Designing a nanobody against a Fusobacterium KTSC domain

The target was a KTSC domain-containing protein from Fusobacterium, possibly represented here by a single domain. The site lay mostly across its beta strands, where hydrophobic side chains mixed with charged and polar ones.

Target sequence: MDNIFLKNLDSELLKHLEYIPDKNILVVTFQNNNEYLYENVTSEIFETLKTAKSNPLYEYSYGKCFHRLIRSFPDVYIFHKIG

Starting nanobody (VHH) sequence: QVQLQESGGGLVAAGGSLRLSCAASGNTSSIWRMGWYRQAPGKERELVASIIRGGGTDYADSVKGRFTISRDNAKNTVYLAMASLKPEDTAVYYCAAKELIILDGPPRGVKVNNYWGQGTQVTVSS

In silico complex, binder last:
């Protein structure tokens, strides 16, 4: 499966996303240019994040969606600072 | 394993333009970010611009609107188009590449390797 890229997101927190579906890995570039890799991000979780701007449950926000789905569960979504 | 070769530096008058090129060779399959850093005399090396494999770009505030990074995936080459150059842009410009290696297994290992070019001098005269 091909990697999925979202770039220059309309978000105060997130700048770029790269999803690696074969490995369940999400690579995040934040607006401050810090970079993190998150493990165990299933395609369902990524699809929810990808469509956050159309989802009232996350107030139409990539940042709130990311925080509530992934960042709030660091024992599930193991993360590595990569840059 | 990855070699970077810069070109395009030189002397240019303020307000002028220059285009830097950086060709990557060797095992480039795991490179996920390439970019340009610069170092002026007596200063620390700073990020100028970078581009990820999917085309997302990042710029230092001091160069936004004047510099453009781009990538030719077929040639494994990144370019830095520099316009409206100012004397404060004078520096040695370094091409950089980040390799991301993800090791299988629980727990998964992550290895980041950074590669640097030799640098190219850019001098902007007033």
């Amino acid at each position: 499966m091909d990697n999925i890229f979202l770039k220059n997101l309309d978000s105060e927190l997130l700048k770029h996303l790269e999803y690696i579906p074969d490995k369940n890995i999400l690579v995040v570039t934040f607006q401050n240019n810090n970079e993190y890799l998150y493990e165990n991000v299933t395609s369902e979780i990524f699809e929810t994040l990808k469509t956050a701007k159309s989802n009232p449950l996350y107030e139409y926000s990539y940042g709130k969606c990311f925080h509530r789905l992934i960042r709030s569960f660091p024992d599930v979504y193991i993360f590595h600072k990569i840059g | 394993q990855v070699q970077l070769q810069e070109s395009g530096g030189g002397l240019v008058a303020a307000g002028g333009s220059l285009r830097l090129s950086c060709a990557a060779s060797g095992n480039t399959s795991s490179i996920w970010r390439m970019g340009w850093y610069r170092q002026a005399p007596g200063k620390e090396r700073e990020l100028v611009a970078s581009i990820i494999r999917g085309g997302g770009t990042d710029y230092a505030d001091s160069v936004k609107g004047r510099f453009t990074i781009s990538r030719d995936n077929a040639k494994n080459t990144v370019y830095l188009a520099m316009a409206s150059l100012k004397p404060e842009d004078t520096a040695v410009y370094y091409c950089a590449a980040k390799e991301l290696i993800i090791l299988d297994g629980p727990p998964r290992g992550v290895k980041v390797n950074n590669y640097w070019g030799q640098g190219t001098q850019v001098t902007v005269s007033s």

Residues are numbered sequentially along each chain, not by an antibody scheme. All structures and effects described here are a model's predictions, plausible but untested by experiment. Each variant carried one swap in the binder and was compared with the baseline, the best design up to that point.

1. The swap p.Arg108Leu replaced a CDR3 arginine that lay against target Ile25 and Glu39 and hydrogen-bonded to the backbone of Lys23. The variant ranked higher and became the baseline. Leucine gave up the Lys23 bond, kept both packing partners and formed a backbone hydrogen bond to Glu39. A compact hydrophobic side chain probably suited Ile25 better than a long, charged one.

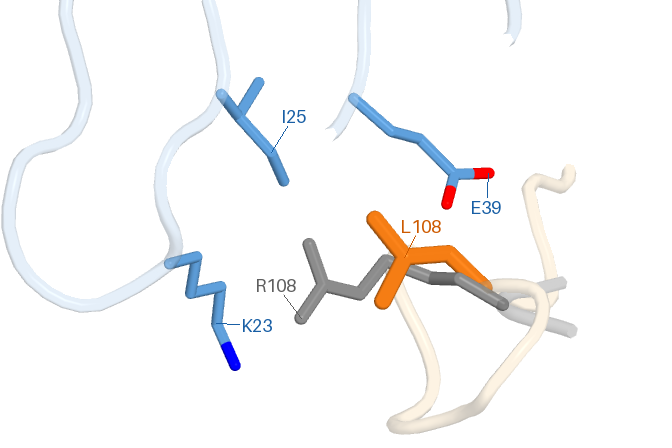
The p.Arg108Leu swap near target Lys23, Ile25 and Glu39, with the old side chain gray, the new one orange and target residues blue. Only one of the repeated predictions is pictured each time, with dashes for its possible hydrogen bonds; only those that persist from model to model count as bonds in the text.

2. With p.Leu108Glu, an acid replaced the leucine resting on target Ile25 and Glu39. The predicted effect was strongly negative. The model could not place this binder reliably, but a carboxylate would plausibly be repelled by Glu39 and poorly solvated beside Ile25.

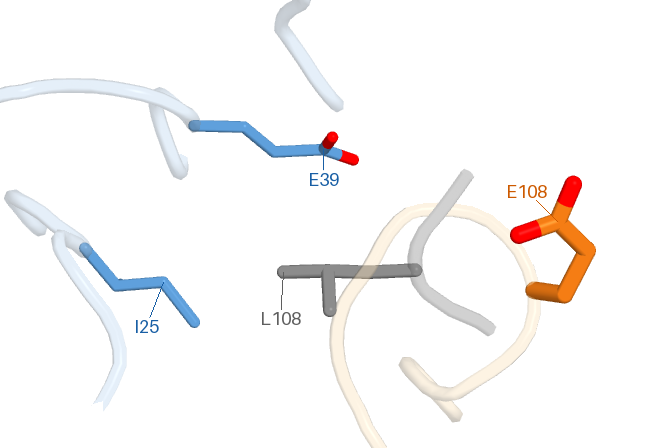
The p.Leu108Glu swap with target Ile25 and Glu39.

3. Next, p.Leu108Met exchanged the same leucine, with its Ile25 and Glu39 contacts, for a more flexible side chain. Predicted binding was essentially unchanged, and Leu108 stayed. Methionine reproduced the packing and the backbone bond, suggesting that hydrophobic character mattered more than exact shape.

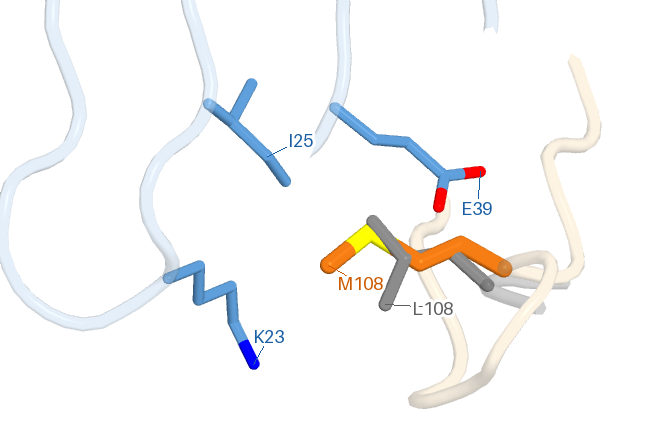
The p.Leu108Met swap beside target Lys23, Ile25 and Glu39.

4. In CDR2, p.Asp58Ala removed a salt bridge to target Lys15 and a hydrogen bond to His16. Predicted affinity increased, and the swap was carried forward. Alanine only grazed Lys15 and Asn33, but other contacts shifted. Binder Trp32 moved its hydrogen bond from Glu35 to Glu18, Arg53 met Glu18, and Thr57 made a backbone bond to His16. Meanwhile, binder Arg33 lost its bond to Thr29 and Lys98 its salt bridge to Glu35. The benefit may have come from this resettling rather than from alanine's own contacts.

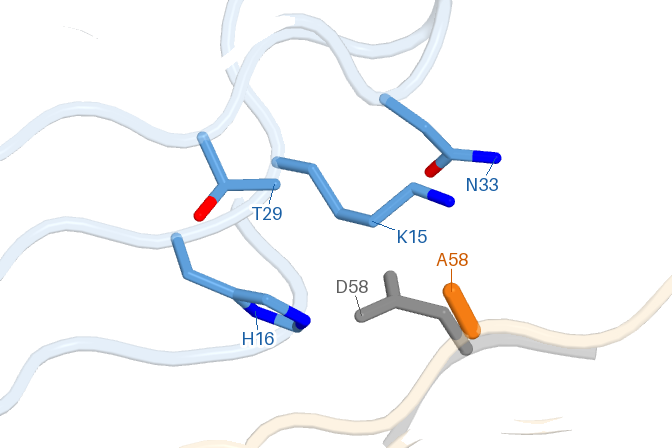
The p.Asp58Ala swap among target Lys15, His16, Thr29 and Asn33.

5. The CDR3 proline changed in p.Pro107Trp had only brushed target Glu39. This variant ranked far lower, and its docking was uncertain. So slight a contact did not explain the drop; proline may have held the loop in shape, or tryptophan may have lacked room.

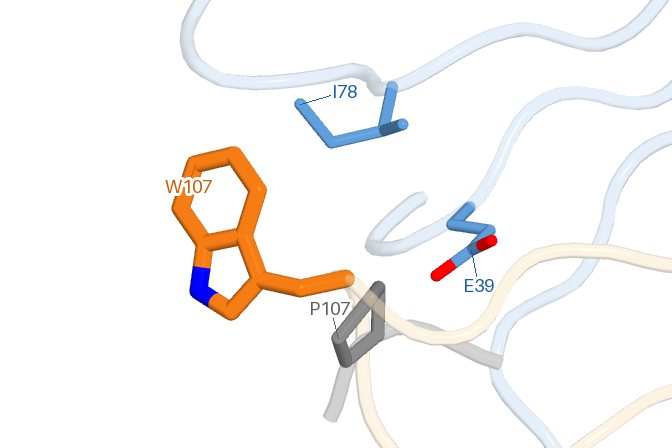
The p.Pro107Trp swap with target Glu39 and Ile78.

6. Also in CDR3, p.Ile102Trp enlarged a side chain nestled against target Ile25 and Leu37. Predicted binding was much weaker. No dependable arrangement of the complex emerged, possibly because the rigid indole was too large for a spot that isoleucine already filled.

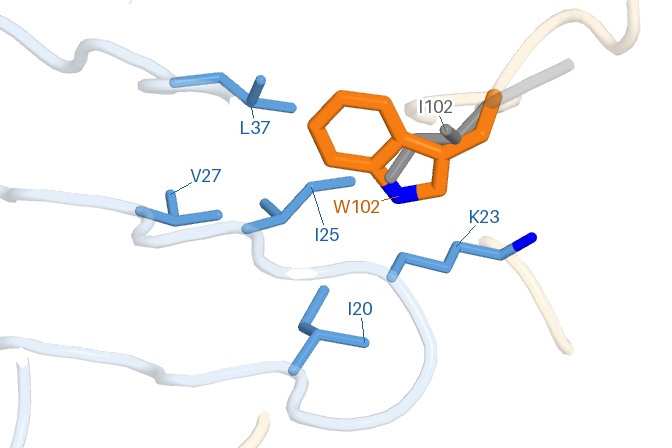
The p.Ile102Trp swap, overlaid on the baseline pose, near target Ile25, Val27 and Leu37.

7. The swap p.Gly54Leu added a side chain where CDR2 passed lightly by target Phe5 and Lys7. Predicted affinity decreased sharply, and the binder's position was unresolved. Glycine permits backbone angles that strain other residues, and the loop may have relied on that freedom.

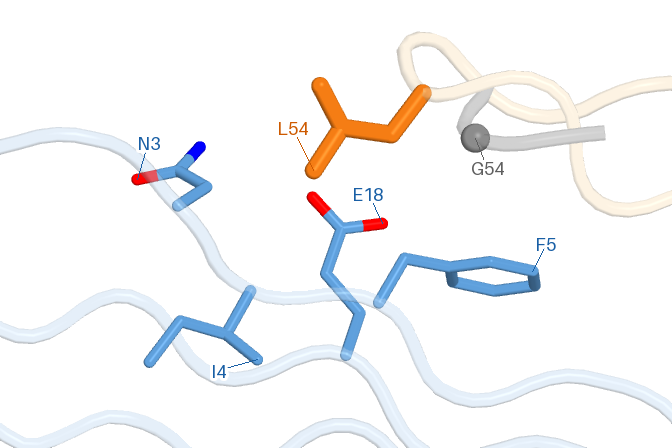
The p.Gly54Leu swap near target Asn3, Phe5 and Glu18.

8. In p.Leu100Phe, an aromatic ring replaced the CDR3 leucine seated on target Leu37 and Ile82. The variant ranked much lower, with no trustworthy binding geometry. Both residues are hydrophobic, so the likely difficulty was fitting a larger, flat ring where a branched chain had been.

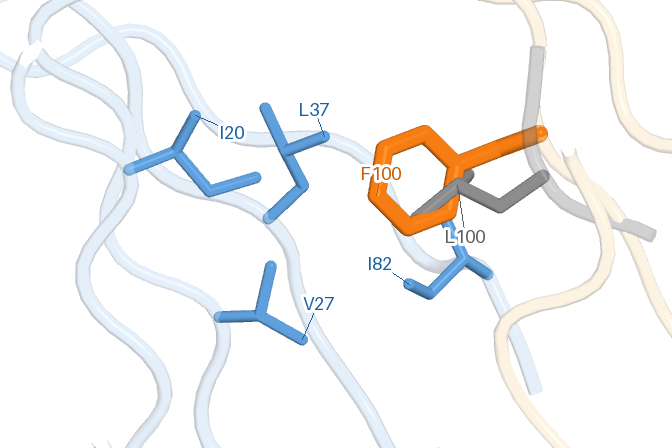
The p.Leu100Phe swap among target Ile20, Val27, Leu37 and Ile82.

9. Before p.Val110Glu, this CDR3 valine lay against target Leu37 and His80. The swap had a large negative predicted effect. The model did not settle on a complex, but pressing a charge against Leu37 would be expected to strip away water with little compensation.

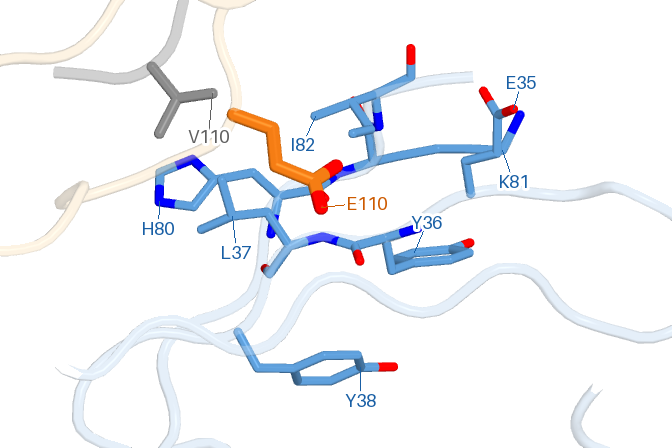
The p.Val110Glu swap, overlaid on the baseline pose, near target Leu37, His80 and Ile82.

10. Back in CDR2, p.Ile52Tyr replaced an isoleucine whose packing partner was target His16. Predicted binding was stronger, making this the new baseline. Tyrosine kept His16, reached Thr29 and Glu35, and hydrogen-bonded to Glu35, although binder Leu108 lost its backbone bond to Glu39. A broad ring tipped with a hydroxyl apparently suited this more polar part of the sheet.

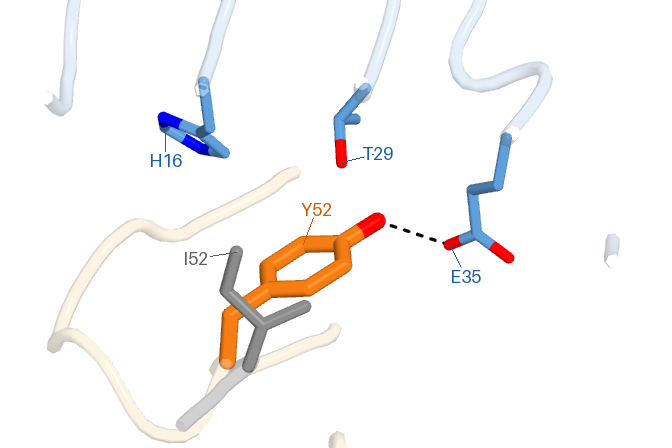
The p.Ile52Tyr swap with target His16, Thr29 and Glu35.

11. With p.Gly54Ser, a small polar residue replaced the CDR2 glycine skirting target Phe5 and Lys7. The variant ranked far lower. Serine did rest against Phe5, but binder Trp32 traded its Glu18 hydrogen bond for simple packing and left Glu35, while framework Leu47 lost contact with target Asn33. Together with the leucine result, this suggested a need for glycine's flexibility or minimal size.

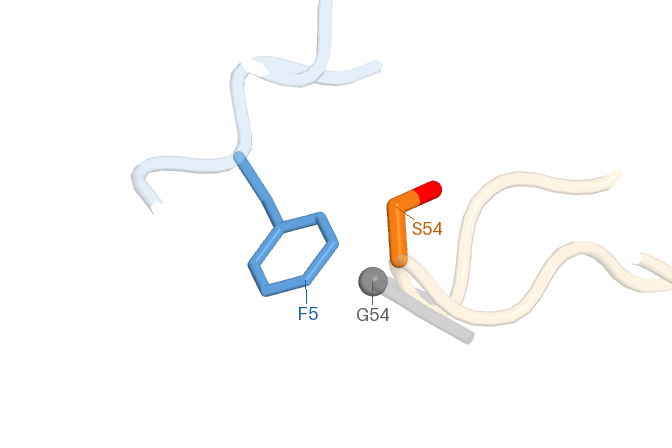
The p.Gly54Ser swap beside target Phe5.

12. In CDR1, p.Trp32Lys replaced a tryptophan that covered target Val27, Glu35 and Ile82 and hydrogen-bonded to Glu18. Predicted affinity fell steeply. Lysine formed a salt bridge with Glu18 but lost the ring's packing, and binder Arg53 left Phe5. New contacts from binder Tyr52 to Phe5 and Thr29, and a restored Leu108 bond to Glu39, did not compensate. The indole's broad surface was probably worth more than a charge pair.

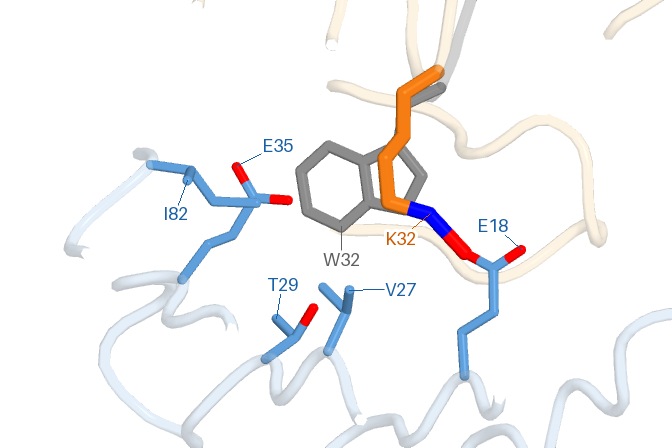
The p.Trp32Lys swap among target Glu18, Val27, Glu35 and Ile82.

13. The swap p.Tyr52Asp shortened the CDR2 residue that spanned target His16, Thr29 and Glu35. The predicted effect was heavily negative. Aspartate scarcely reached His16, and binder Trp32, Leu47 and Lys98 lost their links to Glu18, Asn33 and the Ile82 backbone, respectively. Lost packing was probably compounded by placing an acid near Glu35.

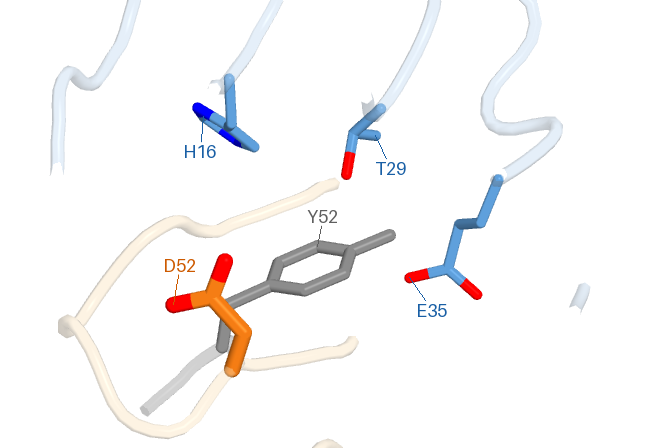
The p.Tyr52Asp swap with target His16, Thr29 and Glu35.

14. Next door, p.Arg53Ser removed an arginine that leaned on target Phe5 and formed a salt bridge with Glu18. Much weaker binding was predicted. Serine made only glancing contact with Glu18, though binder Leu108 regained its bond to Glu39. Arginine likely supplied both the length to reach the aromatic ring and the charge to pair with the acid.

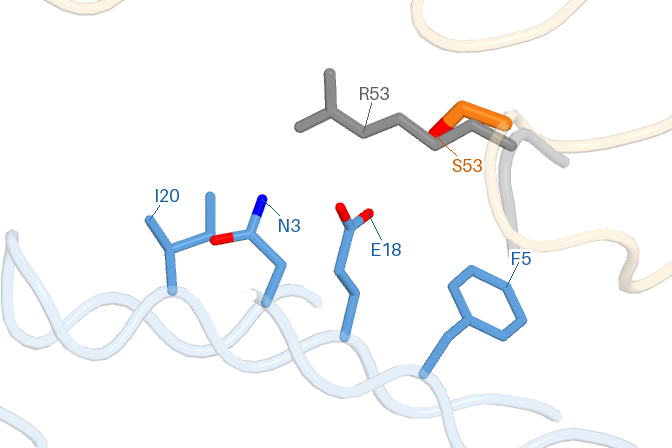
The p.Arg53Ser swap near target Phe5, Glu18 and Ile20.

15. Another CDR2 glycine, in faint contact with target Lys7 and His16, was changed in p.Gly56Trp. This variant ranked far below the baseline. Tryptophan spread over Phe5, Lys7 and His16, but packing disappeared between binder Arg33 and Glu35, Leu47 and Asn33, and Tyr52 and His16. The ring seemed to win its contacts by displacing existing ones.

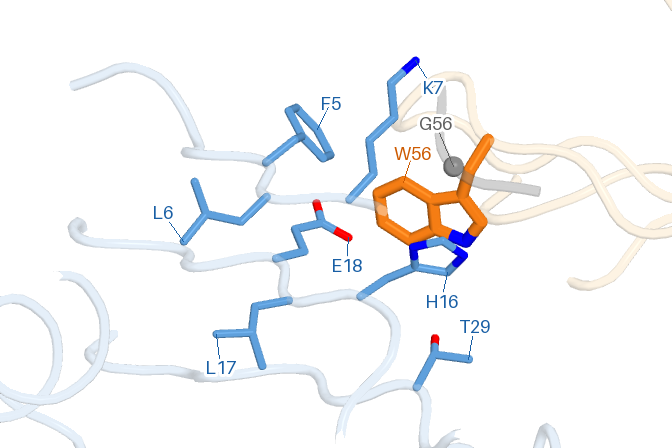
The p.Gly56Trp swap near target Phe5, Lys7 and His16.

16. In CDR3, p.Asp104Tyr removed the aspartate that formed a salt bridge with target Lys23. Predicted affinity decreased greatly, and the binder could not be positioned with confidence. The charge pair may have anchored the loop, although tyrosine's bulk could also have been responsible.

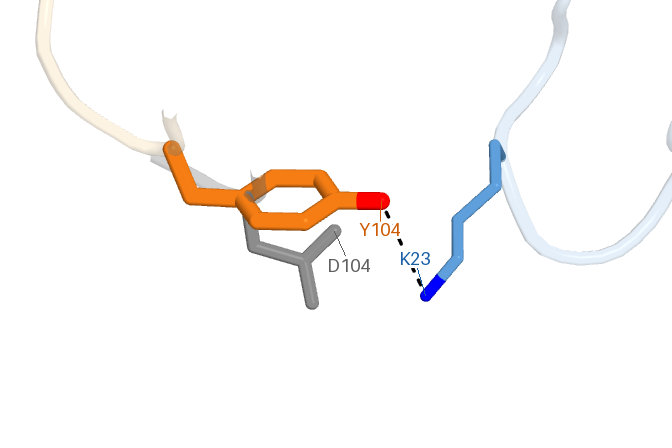
The p.Asp104Tyr swap beside target Lys23.

17. With p.Val110Ser, a small, neutral residue replaced the CDR3 valine touching target Leu37 and His80. The variant ranked much lower and yielded no reliable complex. Since glutamate had fared similarly, the shared problem was probably the loss of valine's hydrophobic, branched side chain, rather than charge alone.

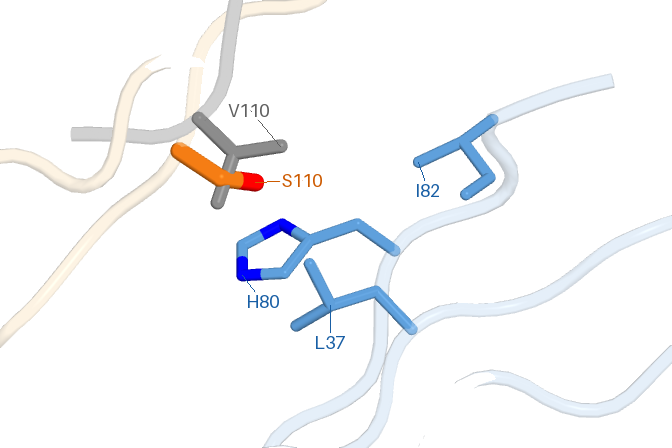
The p.Val110Ser swap with target Leu37, His80 and Ile82.

18. The swap p.Tyr52Asn put a short amide in place of the CDR2 ring contacting target His16, Thr29 and Glu35. Predicted binding was weaker. Asparagine only skimmed His16. Binder Trp32 left Val27 and switched its hydrogen bond from Glu18 to Glu35, while Ala58 replaced Leu47 against Asn33. The loss was milder than with aspartate, consistent with shortness costing contacts and negative charge adding a further penalty.

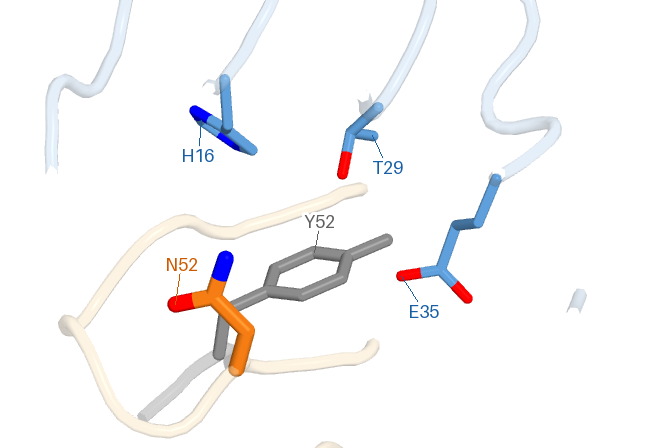
The p.Tyr52Asn swap with target His16, Thr29 and Glu35.

The best design was variant 10, carrying p.Ile52Tyr + p.Asp58Ala + p.Arg108Leu. It ranked far higher than the starting nanobody, and its predicted interface was moderately confident.

Final sequence: QVQLQESGGGLVAAGGSLRLSCAASGNTSSIWRMGWYRQAPGKERELVASIYRGGGTAYADSVKGRFTISRDNAKNTVYLAMASLKPEDTAVYYCAAKELIILDGPPLGVKVNNYWGQGTQVTVSS

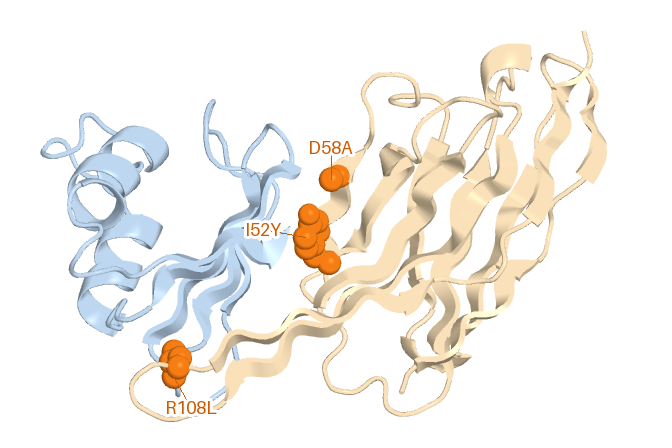
The final complex, with the target pale blue, the binder pale orange and side chains that differ from the start as orange spheres.

Across the target's hydrophobic patch of Ile25, Leu37 and Ile82, the predictions favored aliphatic CDR3 side chains: Leu100, Ile102, Val110, and leucine or methionine at 108. Binder Val112 also contacted this patch but was not varied. On the more polar stretch, they favored aromatics that could both pack and hydrogen-bond, with Trp32 bridging target Glu18, Val27, Glu35 and Ile82, and Tyr52 bridging His16, Thr29 and Glu35. They also favored keeping binder Arg53 opposite Phe5 and Glu18, and Asp104 opposite Lys23. Salt bridges were not always an asset, since alanine was preferred to aspartate at 58.

The predictions argued against large aromatics at binder positions 100 and 102, acids at 108 and 110, serine at 110, and short polar residues at 52 and 53. They also favored leaving Gly54, Gly56 and Pro107 in place, probably to preserve loop shape and clearance, even though these residues made little contact with the target.